The target is an integrase core domain protein, with this sequence: MNNENQKNQEVKEYTFDFSFRINIKRVRRIMREHGIRADIRQKNHNRKQEQEQIKAENLLNCQFKQTEPNKVWVTDTSEFTYGKNNKVRLHAVLDLYGSYPLSHLVSPTETAEAAVTVFKQAEEKAGAFAPMVHTDRGAAYTSQQFNNYLSSRNSVHSLSAPGTPRDNAVIEHFWSDFKYVWLAHQPHAEPLAELVDQIDRGFEYFTKIEISSKRNNLTAEDFRNEAIA

Here is the starting nanobody, numbered sequentially rather than by an antibody scheme: QLQLVESGGGLVQAGGSLRLSCTASGFTQLMGWFRQGPGKEREFVASIYVFADETYYADSVKGRFTISRDNAKNTLYLQMNSLKSEDTAVYYCATSPINYGRVRRPESYDYWGKGTRVTVSS

Predicted structure:
Amino acid sequence: MNNENQKNQEVKEYTFDFSFRINIKRVRRIMREHGIRADIRQKNHNRKQEQEQIKAENLLNCQFKQTEPNKVWVTDTSEFTYGKNNKVRLHAVLDLYGSYPLSHLVSPTETAEAAVTVFKQAEEKAGAFAPMVHTDRGAAYTSQQFNNYLSSRNSVHSLSAPGTPRDNAVIEHFWSDFKYVWLAHQPHAEPLAELVDQIDRGFEYFTKIEISSKRNNLTAEDFRNEAIA
Amino acid sequence: QLQLVESGGGLVQAGGSLRLSCTASGFTQLMGWFRQGPGKEREFVASIYVFADETYYADSVKGRFTISRDNAKNTLYLQMNSLKSEDTAVYYCATSPINYGRVRRPESYDYWGKGTRVTVSS
């Protein structure tokens, strides 16, 4: 960890390593926080809840080793600036298979409506909905609106535990590459349209141009298309 | 699905004014106006980012046209002043639930109205 950032000039090598190194201890802590100890008293209601949490833990214990697309999607937001001091949030949804960016959306703040919208765009892009979605504990993702939406899509919501930022490592690595490899080499955007164009072109780069040895030396799009075909 | 309802087109004399409106249903982030004149390709007129209230204009209309929005009614307006014969066109309202950066490109808009005809007579 101490020298990992200095060795990350080969960033693509760590993308899949991070995606397969989910913190199992954090998943178990989340299960305990949702009342697994209280379920020792054992009712039918508690058994259904316990079975769902065991299923989510089992999926995470597979280390998100993805053999096909559309099994686990991850989402997060990141802050970007334009003009003098204007700030926006960028939502992104990635498929862990190939770290493929399915959709993104710029909004003024982190809202449940924006989070739901970017997932609707991801479903349109993919033609399917992942049975598991992983997020941190941001207010948008803990909202009733977002969780009702995931339930309506029959998707299990996996949450990062507080104070353990490594659980969302795939998308955190993506944000680092996006800001350091792509955006840092763009001129400072003055109006919002310039920033959004830079962002749109960045997603095209990471989807259709960048190759990775972790994806058999394919772009994210080619790697995904081979698996779907 | 988003529904777009345009109104306000008509016949007007050169130098006159006209106000177009477009009511959108559903979530929108980017809204704009395009037009297609006789024998011409569809061209950008104006656009607005809903949350940032930032506006963009084609050079040919800057200073004469004003795009604006009524958040309470989810309605987009185009105030057209000092109209010229070359402003004669079918005007289209366009929207996207996504904030795209290439606001002048038709490809940045997912939903389109049927258009409203504006004729500017000499």

Every structure and binding effect we discuss is a computed prediction, not a measurement.

We begin with F27I, in the binder's CDR1 loop, and the predicted effect is neutral. The phenylalanine rests against the target's helical residues E113 and T117, whereas the smaller isoleucine only grazes E113. Elsewhere, binder E54 gains a hydrogen bond to target Y82, and binder I98 loses contact with target L105. Either the ring contributes little or these shifts cancel out. The starting design remains our baseline, the best design so far, on which each new variant is built and against which it is judged.

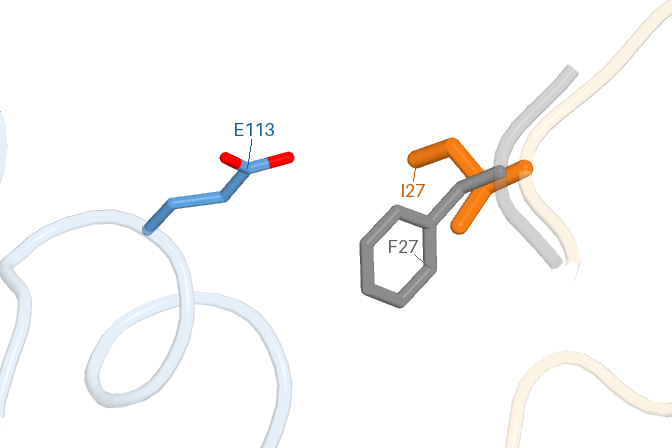
F27I beside target E113, with the old side chain in gray, the new one in orange and the target residue in blue. The close-ups each come from a single predicted structure, whose polar contacts are dashed; only those that persist from model to model count as bonds in the text.

Next comes Y49E, in CDR2, and its predicted effect is strongly negative. The tyrosine lies against target L192 and A193, a nonpolar patch on a helix. With glutamate, the binder cannot be placed reliably, so we have no new contacts to read. The likely trouble is that a broad ring gives way to a charged group that prefers water. We keep Y49.

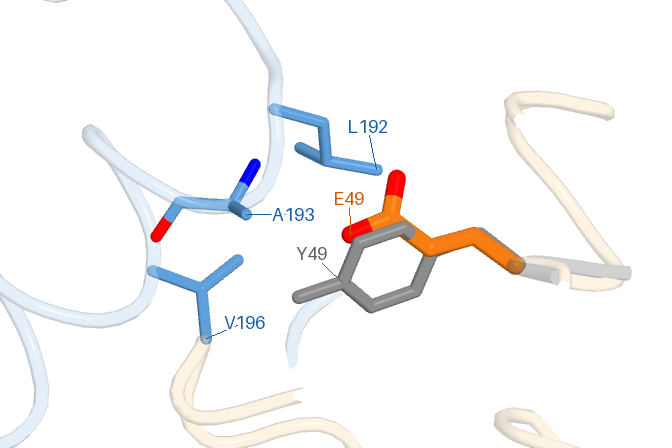
Y49E with target residues L192, A193 and V196.

In the same loop, F51G has a large negative predicted effect. This phenylalanine spans target V88 and S107 on strands, P108 in a loop and L192 on a helix. Glycine has no side chain to fill that mostly hydrophobic space, and it may loosen the loop as well. No trustworthy complex emerges, and the baseline stands.

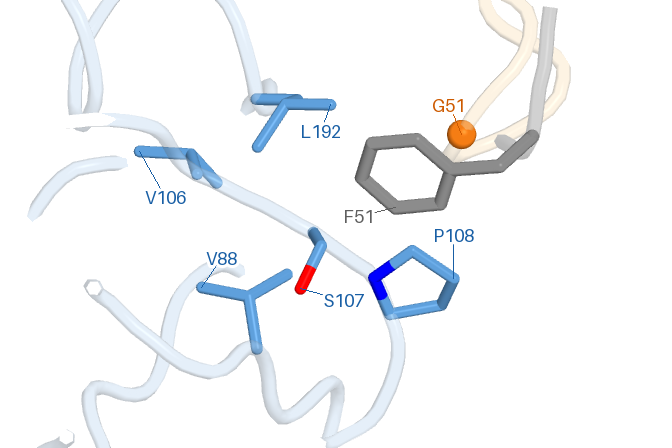
F51G among target residues V88, V106, S107, P108 and L192.

Now take Y56K+Y100R, one swap at the end of CDR2 and one in CDR3. The predicted effect is positive. Binder Y56 sits against target P191 and A193 and hydrogen-bonds to the A193 backbone, while lysine merely brushes A193. At position 100, both side chains skim target V196 and D200, and arginine also just reaches Q121.

Around them, the interface adjusts. Binder Q29 gains a hydrogen bond to the backbone of target V106 and contact with S107, and binder A52 settles against target L192, although binder R102 loses its salt bridge to target D197. The gains may outweigh the losses, but we cannot credit either swap alone. Both enter the baseline.

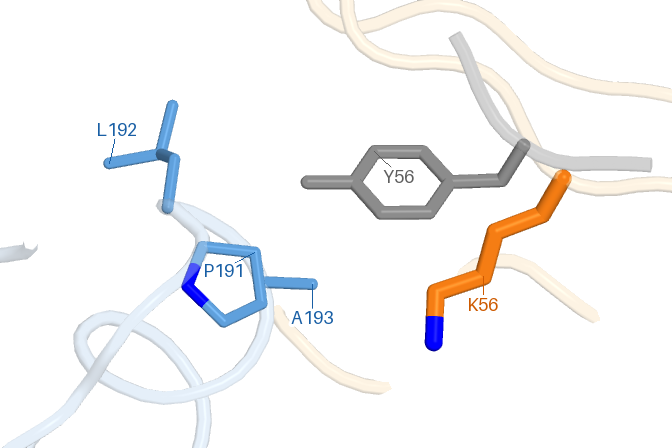
Y56K beside target residues P191, L192 and A193.

For F27G+F51Y, the predicted effect is sharply negative. In the baseline, binder F27 contacts target E113, and binder F51 occupies its site between target V88, S107, P108 and L192. The variant has no dependable binding geometry. An added hydroxyl may be costly to bury in that site, or glycine may make CDR1 too flexible; the pair does not tell us which. Neither swap is kept.

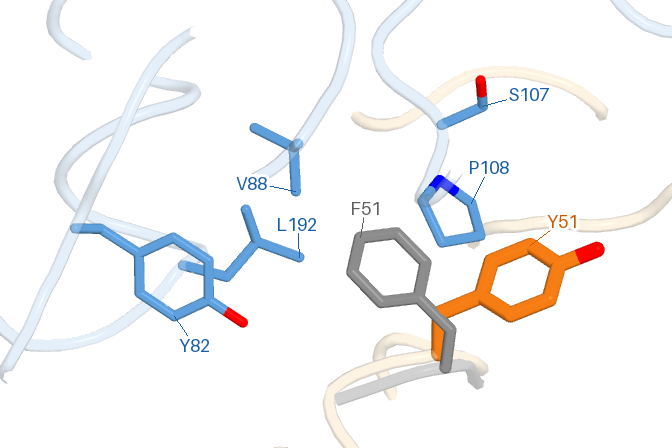
F51Y with target residues Y82, V88, S107, P108 and L192.

Y49F+F51N alters both of the binder rings that meet target L192, with a strongly negative predicted effect. The baseline's packing from target V88 across to A193 gives way to an uncertain placement. Phenylalanine preserves the ring at position 49, while asparagine makes position 51 small and polar. Given F51G, asparagine is the likelier cause, though it is not tested alone. The baseline is unchanged.

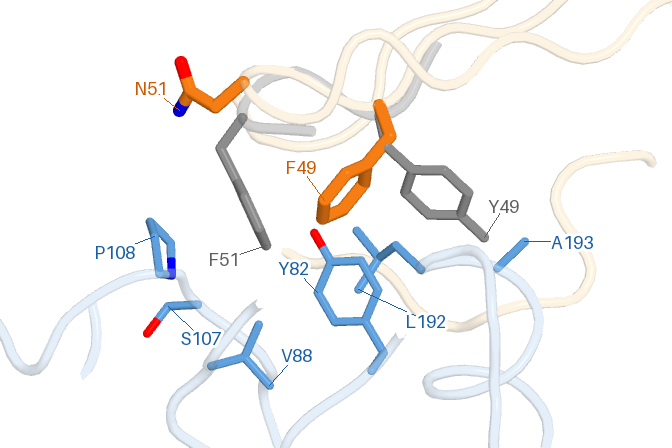
Y49F+F51N with target residues Y82, V88, S107, P108, L192 and A193.

With E54I+K56V, we get a large negative predicted effect. In the baseline, binder E54 lies against target P191 and L192 and hydrogen-bonds to the backbone of L192 and A193, while binder K56 hardly meets the target. The variant yields no convincing complex. A carboxylate suits the exposed backbone NH groups at the start of a helix, and isoleucine cannot accept their hydrogen bonds. That is a plausible cause, although valine may contribute. Both swaps are dropped.

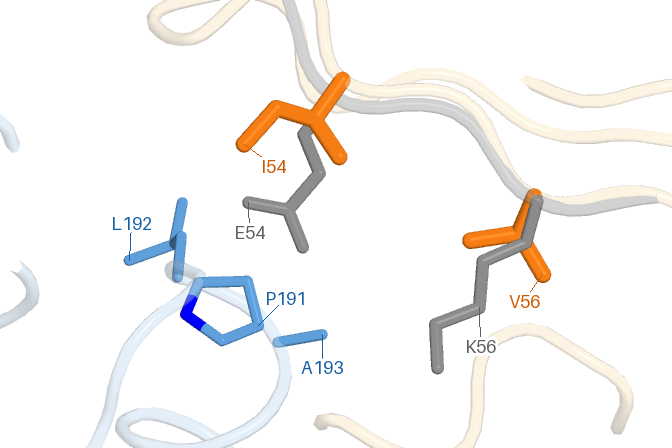
E54I+K56V near target residues P191, L192 and A193.

What about E54Q on its own? Its predicted effect is strongly negative. Where glutamate holds the backbone of target L192 and A193, glutamine leaves the binder without a reliable position. The two are nearly the same size, but glutamine is uncharged and replaces one accepting oxygen with a donor group. We can infer that this helix end favors the carboxylate itself, and E54 stays.

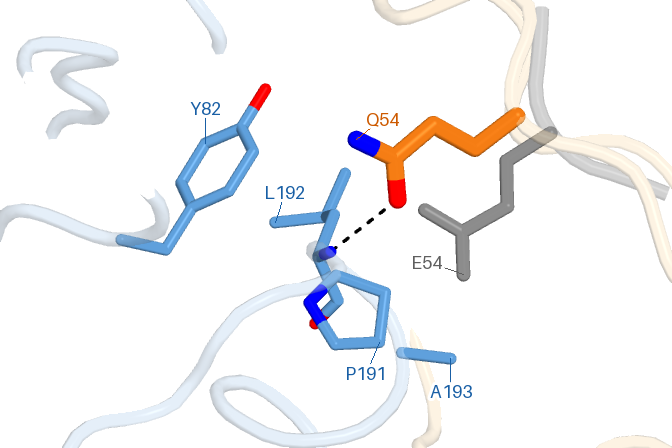
E54Q with target residues Y82, P191, L192 and A193.

Over in CDR3, I98V gives a positive predicted effect. Isoleucine touches target L105 on a strand and Q121 on a helix; valine, one carbon smaller, keeps only Q121. Perhaps the shorter branched side chain fits more comfortably, but the contacts alone do not explain the gain. V98 joins the baseline.

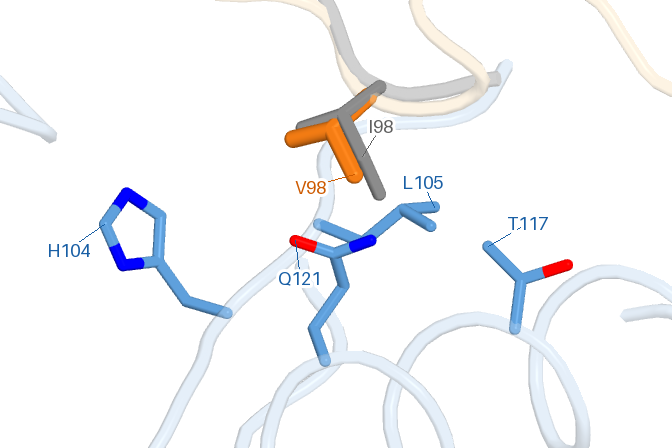
I98V among target residues H104, L105, T117 and Q121.

Further along that loop is V103P, whose predicted effect is positive. Neither valine nor proline makes a consistent contact with the target. Next door, however, binder R102 regains its salt bridge to target D197, while also approaching the like charge of target R201. Proline restricts the backbone, so it may help indirectly by holding CDR3 in a suitable shape. We carry P103 forward.

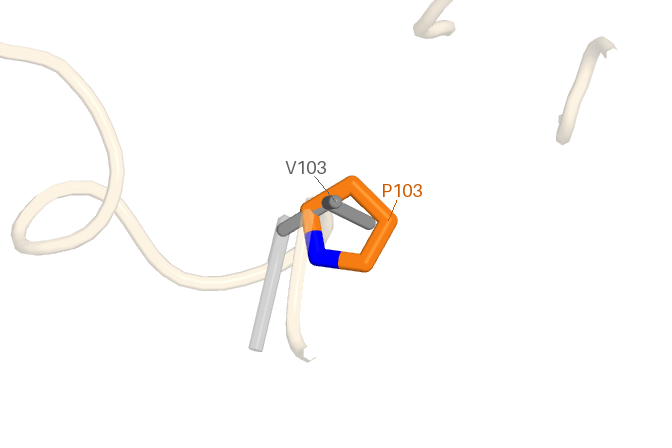
V103P in the binder, with no target residue close enough to be drawn.

Changing two loops at once, F51D+G101M has a heavily negative predicted effect. The baseline has binder F51 in its hydrophobic site and the backbone of binder G101 hydrogen-bonded to target D200. For the variant, no arrangement is credible. Aspartate would put a charge among nonpolar groups, and methionine could crowd the loop's close approach to the helix. Either might be enough, and we keep neither.

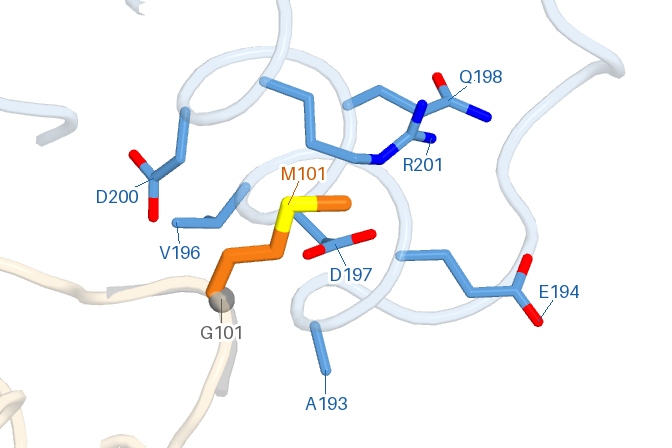
G101M beside target residues including V196, D197, D200 and R201.

Now consider R100G, for which the predicted effect is strongly negative. In the current baseline, the arginine hydrogen-bonds to target Q121. Glycine loses that bond and makes only glancing contact with target V196 and D200. It also sits directly before binder G101, and consecutive glycines could make CDR3 too mobile. R100 remains.

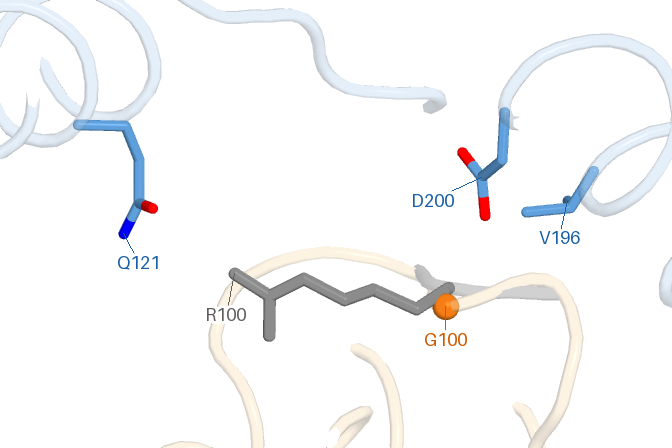
R100G with target residues Q121, V196 and D200.

At the same position, R100S comes out neutral in predicted effect. Serine also gives up the bond to target Q121 and only skims V196 and D200. Meanwhile, binder R102 loses both its salt bridge to target D197 and its unfavorable proximity to target R201. Since serine is tolerated, the missing Q121 bond probably does not explain the glycine result; backbone flexibility fits better. With no gain, the baseline keeps arginine.

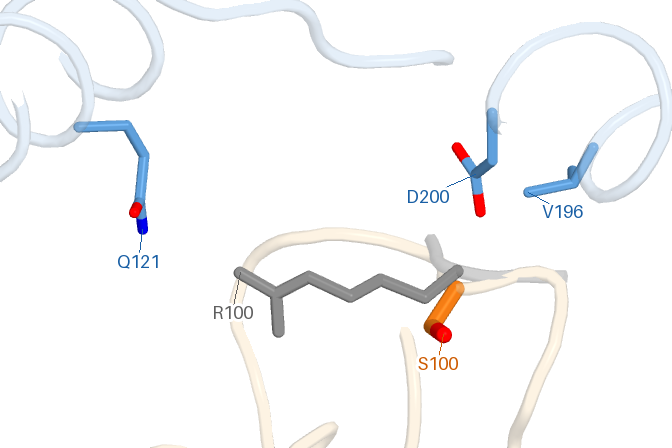
R100S with target residues Q121, V196 and D200.

Back in CDR2, F51L produces a large negative predicted effect. Phenylalanine's contacts with target V88, S107, P108 and L192 have no reliable counterpart, because the binder's placement becomes uncertain. Leucine is hydrophobic too, but shorter and branched, which suggests that this site needs the reach and flat shape of the ring. We retain F51.

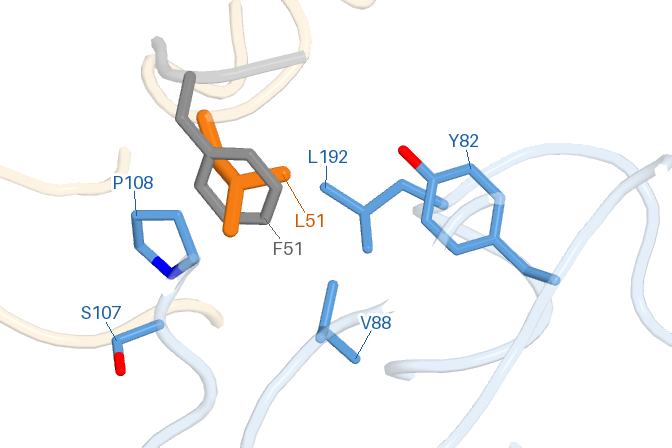
F51L among target residues Y82, V88, S107, P108 and L192.

The best design overall carries Y56K+I98V+Y100R+V103P, and relative to the start its predicted effect is strongly positive, with a confidently modelled interface. Here is its sequence: QLQLVESGGGLVQAGGSLRLSCTASGFTQLMGWFRQGPGKEREFVASIYVFADETKYADSVKGRFTISRDNAKNTLYLQMNSLKSEDTAVYYCATSPVNRGRPRRPESYDYWGKGTRVTVSS

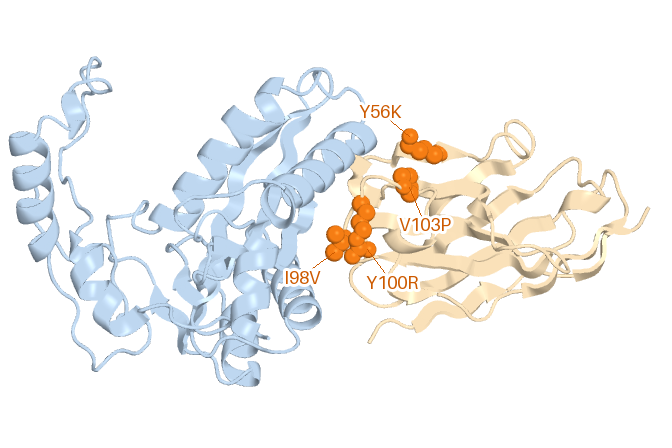
The whole complex, with the target in pale blue, the binder in pale orange and the side chains that differ from the start as orange spheres.

So what does this target want from a binder? In CDR2, the predictions favor phenylalanine at 51 for the site formed by target V88, S107, P108 and L192, tyrosine at 49 over target L192 and A193, and glutamate at 54 for the backbone at the start of that helix. Binder Q29 and N99 add hydrogen bonds to the backbone of target V106, though neither is varied here.

In CDR3, they favor a compact valine at 98 against target Q121, arginine or serine at 100, and proline at 103, with glycine retained at 101 beside target D200. Binder position 27 tolerates isoleucine, and the R102 salt bridge appears dispensable. The predictions argue against putting an acidic side chain on the nonpolar patch, removing the charge at 54, placing glycine at 100, and replacing F51, even with another hydrophobic residue such as leucine.